Scientist: The target is an RNA recognition motif: MVKIFVGGLRPDVSELDLVMYISLYAQVNTIKVVRDKVTKRCKGYAFLEMASQAEAEKAVSMLNGETFSGQVLNIKISEEPAPAPKPYVKASKPYENRRPRS

The starting antibody Fv, numbered sequentially along each chain, is: VH: QVQLVQSGAEVKKPGASVKVSCKASGYTFRNDVINWVRQATGQGLEWMGWIFINLDLEGYAQKFQGRVTMTRNTSISTAYMELSSLRSEDTAVYYCARAERLGRTIALAYWGQGTTVTVSS VL: QSVLTQPPSVSAAPGQKVTISCSGSSSNIGGSGVSWYQQLPGTAPKLLIYDNNKRPSGIPDRFSGSKSGTSATLGITGLQTGDEADYYCGTYDPSSDTVEVFGGGTKLTVL

The two are predicted to dock like this:
Amino acid sequence: MVKIFVGGLRPDVSELDLVMYISLYAQVNTIKVVRDKVTKRCKGYAFLEMASQAEAEKAVSMLNGETFSGQVLNIKISEEPAPAPKPYVKASKPYENRRPRS
Amino acid sequence: QVQLVQSGAEVKKPGASVKVSCKASGYTFRNDVINWVRQATGQGLEWMGWIFINLDLEGYAQKFQGRVTMTRNTSISTAYMELSSLRSEDTAVYYCARAERLGRTIALAYWGQGTTVTVSS
Amino acid sequence: QSVLTQPPSVSAAPGQKVTISCSGSSSNIGGSGVSWYQQLPGTAPKLLIYDNNKRPSGIPDRFSGSKSGTSATLGITGLQTGDEADYYCGTYDPSSDTVEVFGGGTKLTVL
Repeated sequence: MVKIFVGGLRPDVSELDLVMYISLYAQVNTIKVVRDKVTKRCKGYAFLEMASQAEAEKAVSMLNGETFSGQVLNIKISEEPAPAPKPYVKASKPYENRRPRS
Repeated sequence: QVQLVQSGAEVKKPGASVKVSCKASGYTFRNDVINWVRQATGQGLEWMGWIFINLDLEGYAQKFQGRVTMTRNTSISTAYMELSSLRSEDTAVYYCARAERLGRTIALAYWGQGTTVTVSS
Repeated sequence: QSVLTQPPSVSAAPGQKVTISCSGSSSNIGGSGVSWYQQLPGTAPKLLIYDNNKRPSGIPDRFSGSKSGTSATLGITGLQTGDEADYYCGTYDPSSDTVEVFGGGTKLTVL
């Protein structure tokens, strides 16, 4: 699995919203929206685990620089180690996981 | 037009499990997602979780984590919700609803007719 | 008990106007789009308003929505007896990890 960074996200983004969008273009395995510890709002970015290098590259090539919910996405393949992944409790259970797109 | 047709009413004893089906007909998408919402008699709506029909992704409300399992049969465009260790307070109408991205938000745009589940001794 | 607070009931005569309030917090209504659902007696809920003030196709313009701060309002003008229903606000609430948290519902009676 290959991790990508997705920036340019609104504070009100949900994991479901992002997964519904990104899944049109590339296969997502897990998602983590980075959230403020108090408000639980998105801090502007998320990390995704993509099914493969090819899927990660597809996400970047198709979606980086695209508009999502009125903001421009910044997508790149991440070199950061994945935080302890939450098995895709994707729901509303974002506190620990979710998904992206450009 | 989109239609969601649910399985029929169920009567269960405490401690049993129930599995409700939700078949999507008409138009379907790769990213079709079904949300499950329940409503006890005379009460409000309570969200339970979501599942994609055509993708291997699902998520559960924290309250139901460990008791709910959502599954799918993609070939017949059907989602399932199974609730285990039933108690009398699980007596409710269980709805499936298809979420859509509308503008900048997710909304539950299409609803099934509901499935009454009664848990009694 | 509801994260979103609605009055339990409202009433008005046919042809009149009514508003239904929905109070939340900065973590939900304050930062997320609000939906409204109509539930006619004995039926499933139906989406009435999304993204604060937008109507799905087929919803007449006498139904309107607005949001200010941490509160949302559903407005209904030209009331008809067929509008008698329960009305629910809903929104994304990241603090409870809930894709759609609902208000407690408001019963509208048309007299």

Every structure and every verdict on binding here comes from computation rather than measurement.

The first step makes heavy-chain L55T, D56I and E58D, with light-chain D97G. Leu55 grazes target Ser23, Glu58 grazes target Lys90, and neither aspartate has a steady contact. What happens?

Colleague: Predicted affinity falls. The pose shifts, and Thr55 hydrogen-bonds to the backbone of target Val28, while Asp58 makes only glancing contacts. Nothing there clearly explains the loss. The starting design remains the incumbent, on which the next mutations are made.

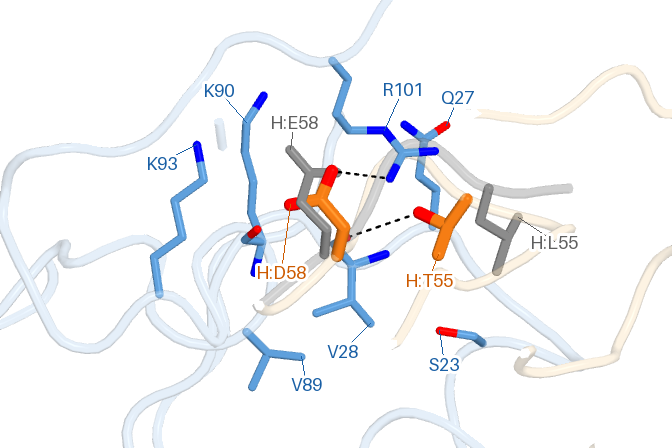
Heavy-chain E58D and L55T, with old side chains gray, new ones orange and target residues, including Ser23, Val28 and Lys90, blue. Dashes in these pictures mark polar contacts in a single prediction; the description keeps to bonds found in a majority of the models.

Scientist: What about heavy-chain D56N and L57M? Asp56 has no steady partner, and Leu57 brushes target Val19, Ser23 and Val28.

Colleague: Predicted affinity rises, and both are kept. In a shifted pose, Met57 rests against target Val19, and the backbone of light-chain Ser27 hydrogen-bonds to target Arg41. Flexible methionine may reach the hydrophobic helix face more easily, though Asn56, still without a partner, could also contribute.

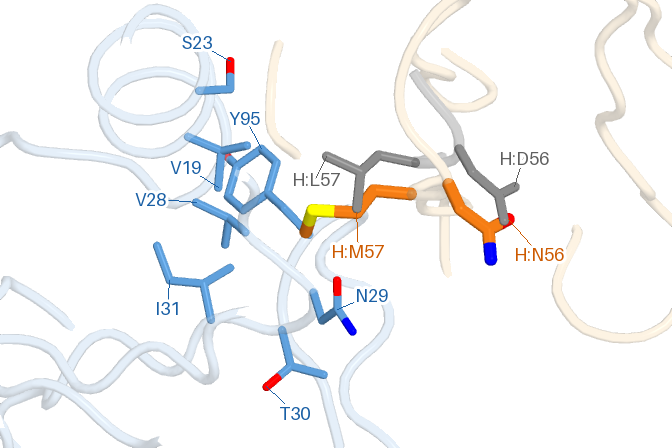
Heavy-chain L57M and D56N near target Val19, Ser23 and Val28.

Scientist: Next come heavy-chain N35Y and light-chain P94L and V99W. Asn35 grazes target Leu16, Val99 packs against it, and Pro94 meets target Lys40 and Arg41.

Colleague: That is a poorer predicted binder. Both new aromatics contact Leu16, but Leu94 keeps only Arg41, and hydrogen bonds to target Ser69 and Arg41 disappear. The added bulk may push the antibody out of position.

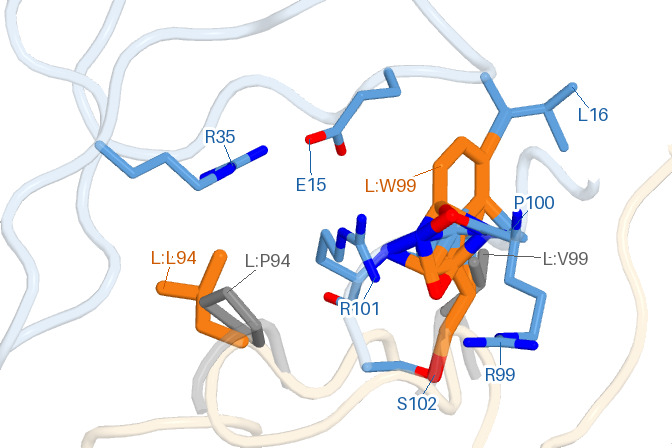
Light-chain V99W and P94L near target Glu15, Leu16 and Arg99.

Scientist: And light-chain S26Q, S32Q and Y92W? Both serines hydrogen-bond to target Arg41, Ser26 through its backbone. Tyr92 lies against target Ser14 and hydrogen-bonds to target Arg35.

Colleague: Predicted affinity is far lower. Trp92 keeps the Ser14 contact, but all those hydrogen bonds vanish as the pose moves. Larger side chains probably fit this polar patch badly.

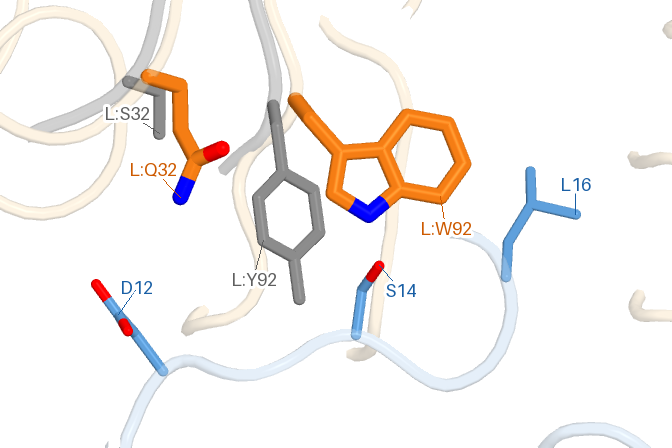
Light-chain Y92W and S32Q near target Asp12 and Ser14, with the old binder laid onto the new pose.

Scientist: Suppose light-chain S32Q comes with heavy-chain M57F, changing the residues that meet target Arg41 and Val19, respectively.

Colleague: Predicted affinity falls steeply. Phe57 touches target Val19 and Ile31, while Gln32 loses Arg41 and only skims target Asp12. Two large losses now share S32Q, which casts suspicion on it without clearing the phenylalanine.

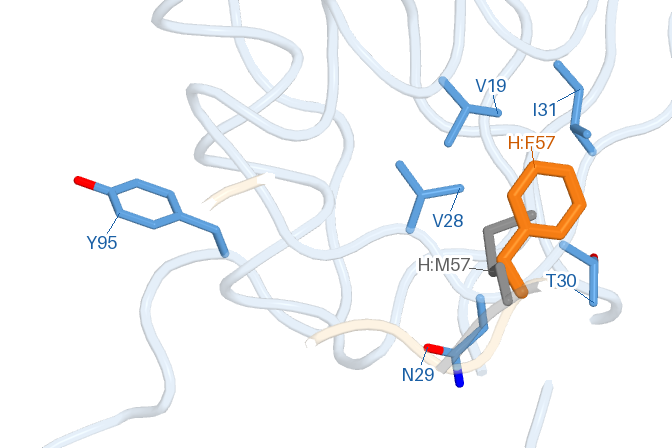
Heavy-chain M57F near target Val19 and Ile31.

Scientist: How about heavy-chain F52M and I106N with light-chain S32E? Phe52 covers target Leu16, Val19 and Met20, Ile106 meets target Asp17 and Met20, and Ser32 has its Arg41 bond.

Colleague: It is a much poorer predicted binder, with no reliable pose from which to read contacts. Removing an aromatic ring and making isoleucine polar plausibly weakens the hydrophobic center of the interface.

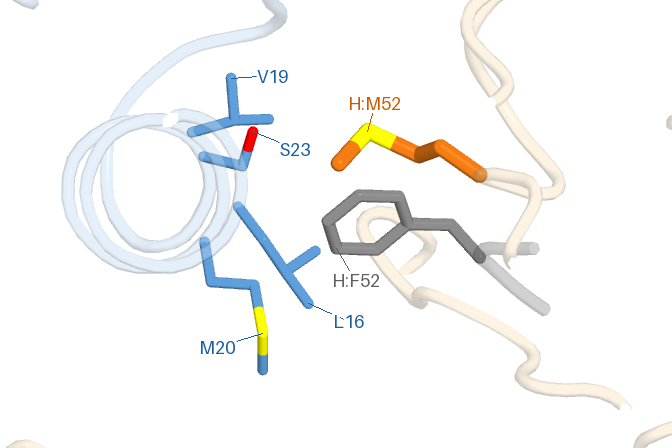
Heavy-chain F52M near target Leu16, Val19 and Met20.

Scientist: Another step pairs light-chain G31E and Y92W. The Gly31 backbone hydrogen-bonds to target Arg41, and Tyr92 engages target Ser14 and Arg35.

Colleague: Predicted affinity is lower. Glu31 leans on Arg41, and Trp92 spreads over target Asp12, Val13, Ser14 and Arg35, but both positions lose their hydrogen bonds. The broader packing apparently fails to compensate.

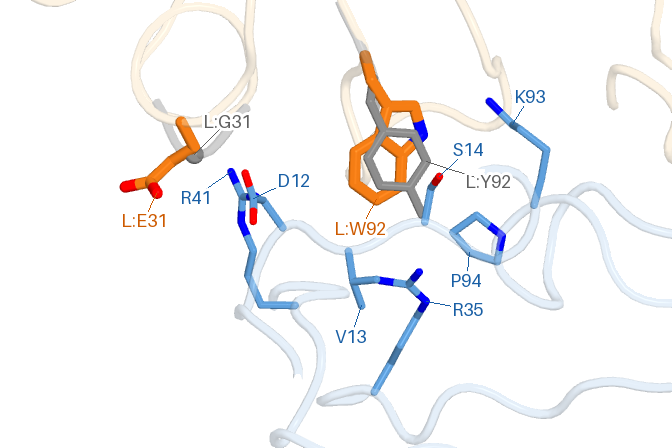
Light-chain Y92W and G31E near target Ser14, Arg35 and Arg41.

Scientist: Then heavy-chain R30K, F52L and R104T, plus light-chain S27R? Arg30 bonds to the backbone of target Ser23, Phe52 covers the hydrophobic patch, Arg104 lies against target Arg10, and Ser27 has its backbone bond to target Arg41.

Colleague: Predicted affinity falls a long way. Arg27 keeps that bond and adds target Thr39, but Lys30 loses contact and Leu52 retains only target Val19. Thr104 removes a like-charge pairing, yet the reduced cover over target Leu16 and Met20 may matter more.

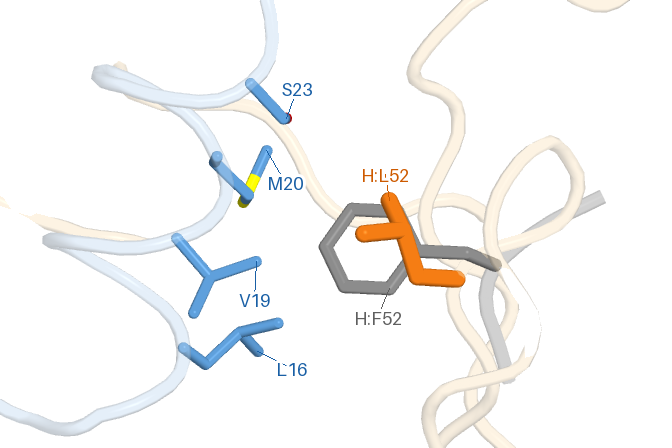
Heavy-chain F52L near target Leu16, Val19 and Met20.

Scientist: What of heavy-chain W50V and E100L? Trp50 sits against target Leu16, and Glu100 just reaches target Met20.

Colleague: Predicted affinity is much lower, and no dependable pose emerges. Valine is probably too small to replace tryptophan over Leu16, although the two mutations are not separated here.

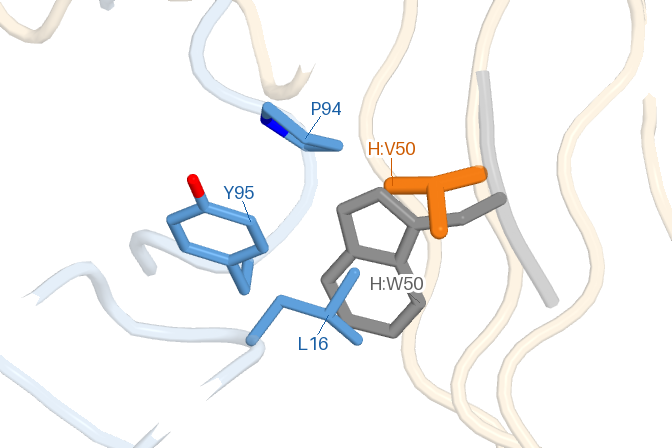
Heavy-chain W50V near target Leu16, with the variant laid onto the incumbent's pose.

Scientist: Now take heavy-chain N31V and L55I with light-chain S96T and E100A. Asn31 touches target Met20 and Leu24 and bonds to the Met20 backbone. Leu55 meets target Ser23, and the light-chain pair have no steady contacts.

Colleague: This is a better predicted binder and becomes the incumbent. In a shifted pose, Val31 lies across target Met20, Ser23 and Leu24, Ile55 reaches target Val28 and Asn29, and Thr96 meets target Ser92. Ala100 stays free, while heavy-chain Trp50 gains target Tyr88. Valine may suit that largely nonpolar helix face despite the lost hydrogen bond, but the credit belongs to the set.

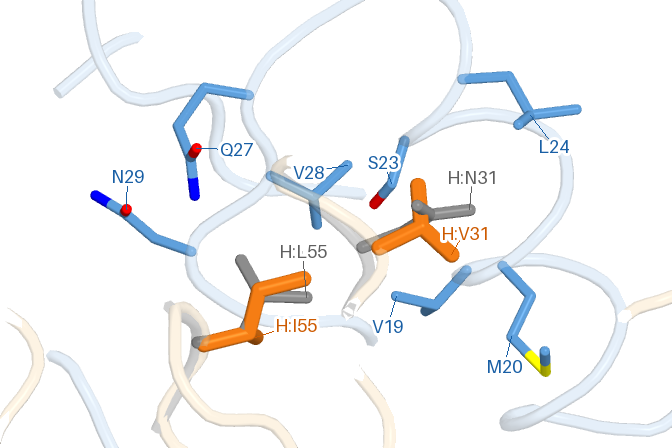
Heavy-chain N31V and L55I near target Met20, Leu24 and Val28, with the old binder laid onto the new pose.

Scientist: Next are heavy-chain R30I, W50L, I55W and E58G. Arg30 touches target Ser23 and Ala26, and Trp50 and Ile55 sit as described. Glu58 packs against target Val89 and pairs backbone to backbone with target Tyr88 and Lys90.

Colleague: Predicted affinity falls sharply, leaving no trustworthy pose. Possible causes include lost aromatic packing at 50, crowding at 55, and a glycine that loosens the paired backbone.

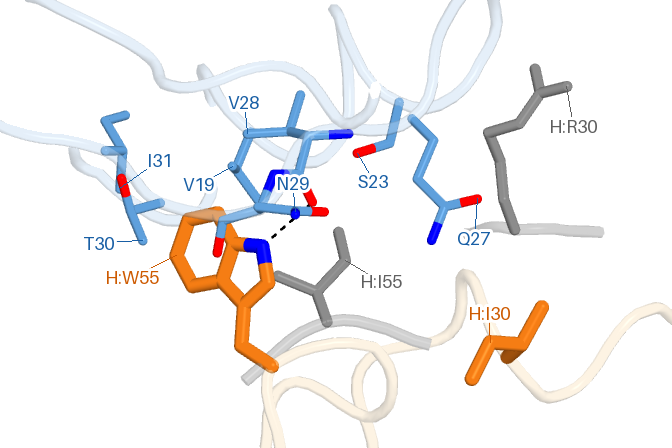
Heavy-chain I55W and R30I near target Ser23, Val28 and Asn29.

Scientist: And heavy-chain E100Q with light-chain D93F? Glu100 only brushes target Met20, and Asp93 has no steady target contact.

Colleague: The result is a far poorer predicted binder. Neither position changes its contacts, so the cause is unclear. The pose does move, and the heavy chain loses packing against target Asn29, Pro87 and Tyr88.

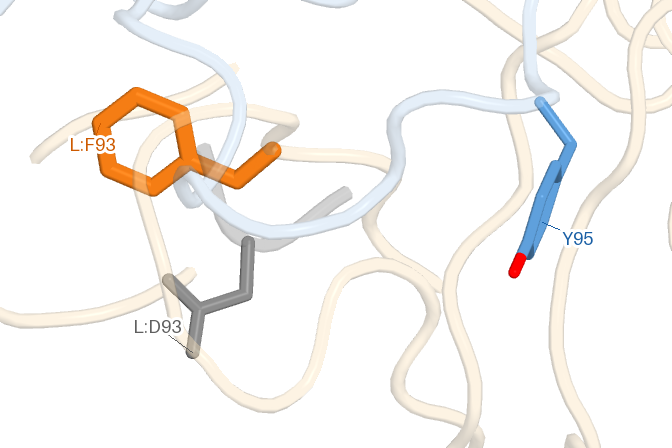
Light-chain D93F with target Tyr95.

Scientist: What do heavy-chain I55M and light-chain T96V do? Ile55 rests on target Val28 and Asn29, and Thr96 on target Ser92.

Colleague: They leave predicted affinity far lower. Met55 scarcely reaches Val28, and Val96 leaves Ser92 as the pose shifts. Isoleucine's compact hydrophobic shape may fit better, or threonine's hydroxyl may suit its polar neighbor.

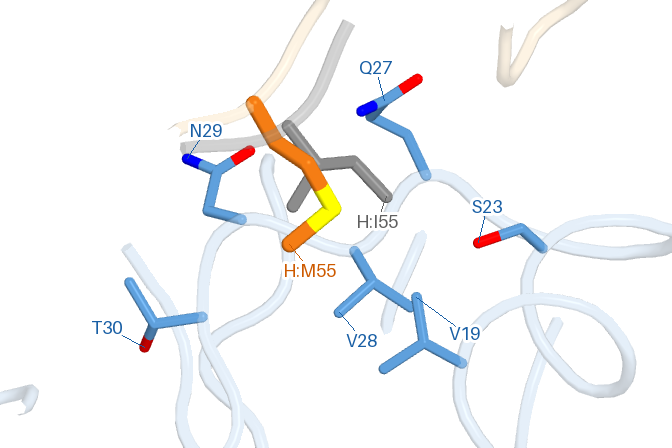
Heavy-chain I55M near target Val28 and Asn29.

Scientist: Consider heavy-chain N56D, M57L and E58K with light-chain T98I. Asn56 touches target Pro87 and, like Glu58, bonds to the backbone of target Tyr88. Met57 contacts target Val19, Ile31 and Tyr88, and Thr98 skims target Ser92.

Colleague: Predicted affinity falls heavily. Leu57 now meets target Glu15 and Ile31, while the other three have no steady contacts, so their backbone pairing is gone. Reverting 56 and 57 may unseat this part of CDR-H2.

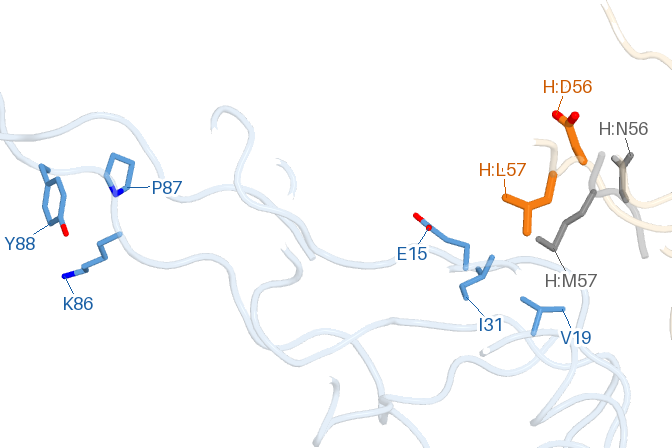
Heavy-chain M57L and N56D near target Val19, Ile31, Pro87 and Tyr88.

Scientist: What if heavy-chain E58K comes with heavy-chain D32L and light-chain Y92F? Glu58 has its backbone pairing, Asp32 has no steady partner, and Tyr92 now hydrogen-bonds to target Ser14.

Colleague: Predicted affinity is higher, and all three carry forward. Lys58 preserves the pairing with target Tyr88 and Lys90, so lysine alone probably does not account for the previous loss. Phe92 packs against Ser14, and Leu32 makes no steady contact. These small differences leave the gain unexplained.

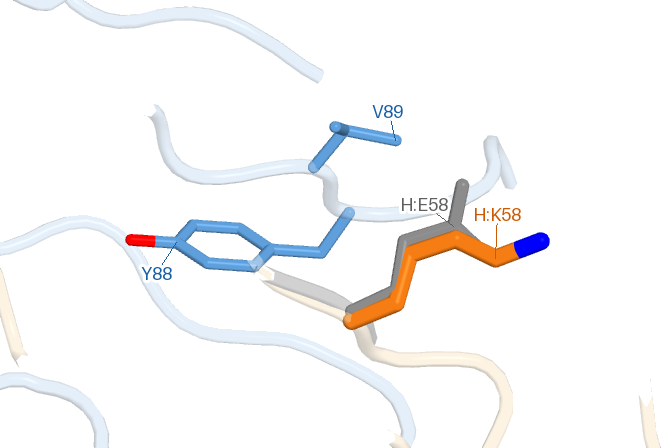
Heavy-chain E58K beside target Tyr88 and Val89.

Scientist: How about heavy-chain K58T and E100L with light-chain K54N? Lys58 pairs with the target strand, Glu100 grazes target Met20, and Lys54 has no steady contact.

Colleague: Predicted affinity is essentially unchanged, so the incumbent stays. Thr58 keeps the pairing and adds a hydrogen bond to the backbone of target Tyr88, suggesting that several side chains can serve there. Leu100 still grazes Met20, and its being tolerated points toward W50V in the earlier loss.

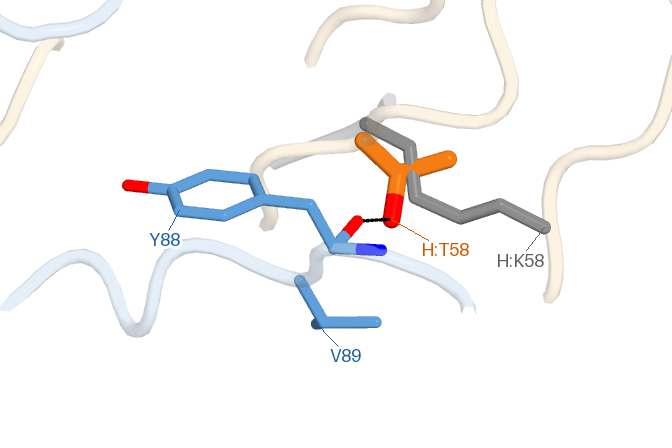
Heavy-chain K58T beside target Tyr88 and Val89.

Scientist: And heavy-chain V31W, M57L, K58M and G59W? Val31 covers target Met20, Ser23 and Leu24, Met57 touches target Val19 and Tyr88, Lys58 pairs with the strand, and Gly59 brushes target Lys90.

Colleague: That makes a much poorer predicted binder. Trp31 moves to target Ser23 and Gln27, Trp59 meets target Arg99, and Leu57 and Met58 keep only faint contacts, without the pairing. The tryptophans may pry the surfaces apart, and losing Met57 may add to the damage.

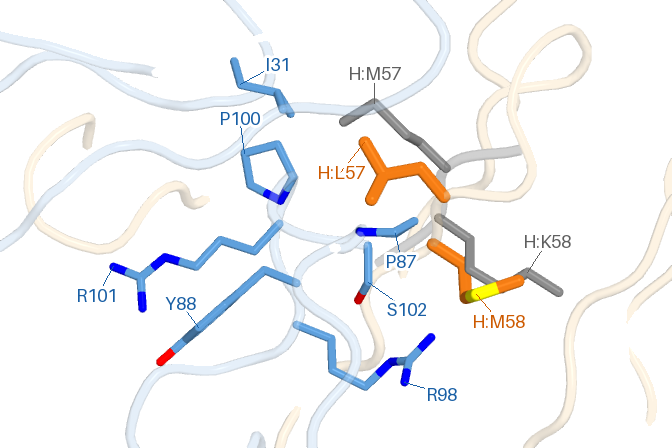
Heavy-chain M57L and K58M near target Ile31, Pro87 and Tyr88.

Scientist: Which design comes out best overall?

Colleague: The one carrying heavy-chain N31V, D32L, L55I, D56N, L57M and E58K, with light-chain Y92F, S96T and E100A. Its modelled interface is confident, and its predicted affinity is far higher than at the start: VH: QVQLVQSGAEVKKPGASVKVSCKASGYTFRVLVINWVRQATGQGLEWMGWIFININMKGYAQKFQGRVTMTRNTSISTAYMELSSLRSEDTAVYYCARAERLGRTIALAYWGQGTTVTVSS VL: QSVLTQPPSVSAAPGQKVTISCSGSSSNIGGSGVSWYQQLPGTAPKLLIYDNNKRPSGIPDRFSGSKSGTSATLGITGLQTGDEADYYCGTFDPSTDTVAVFGGGTKLTVL

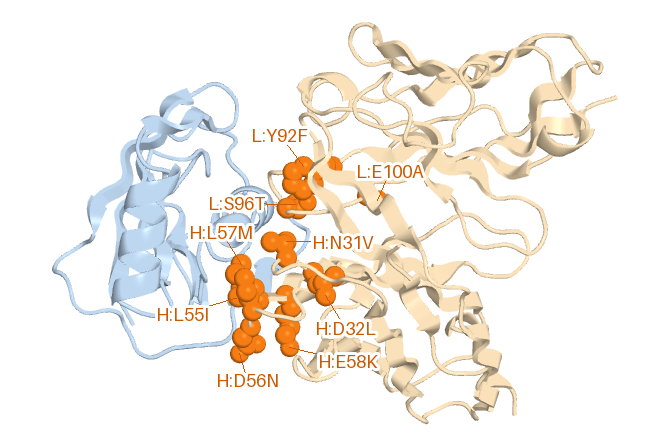
The final complex, with the target pale blue, the binder pale orange and side chains that differ from the start as orange spheres.

Scientist: So what does this target want from a binder?

Colleague: The predictions favor hydrophobic cover over target Leu16, Val19, Met20 and Leu24. The heavy chain supplies it through aromatic Trp50 and Phe52, compact Val31, Val33 and Ile106, and flexible Met57, with Ile55 alongside on target Val28. They also favor backbone pairing between heavy-chain 56, 58 and 60 and target Tyr88, Lys90 and Ser92, with glutamate, lysine or threonine all able to serve at 58. Around that center, heavy-chain Arg101 forms a salt bridge with target Asp17, light-chain Asp97 forms one with target Lys90, and light-chain Phe92 rests on target Ser14.

Because the mutations come in groups, the cautions are inferences. The predictions argue against shrinking the central aromatics, replacing heavy-chain Ile55 or Met57, enlarging light-chain Ser32, and introducing tryptophan at the edges, where extra contact repeatedly comes with a shifted pose and lost hydrogen bonds.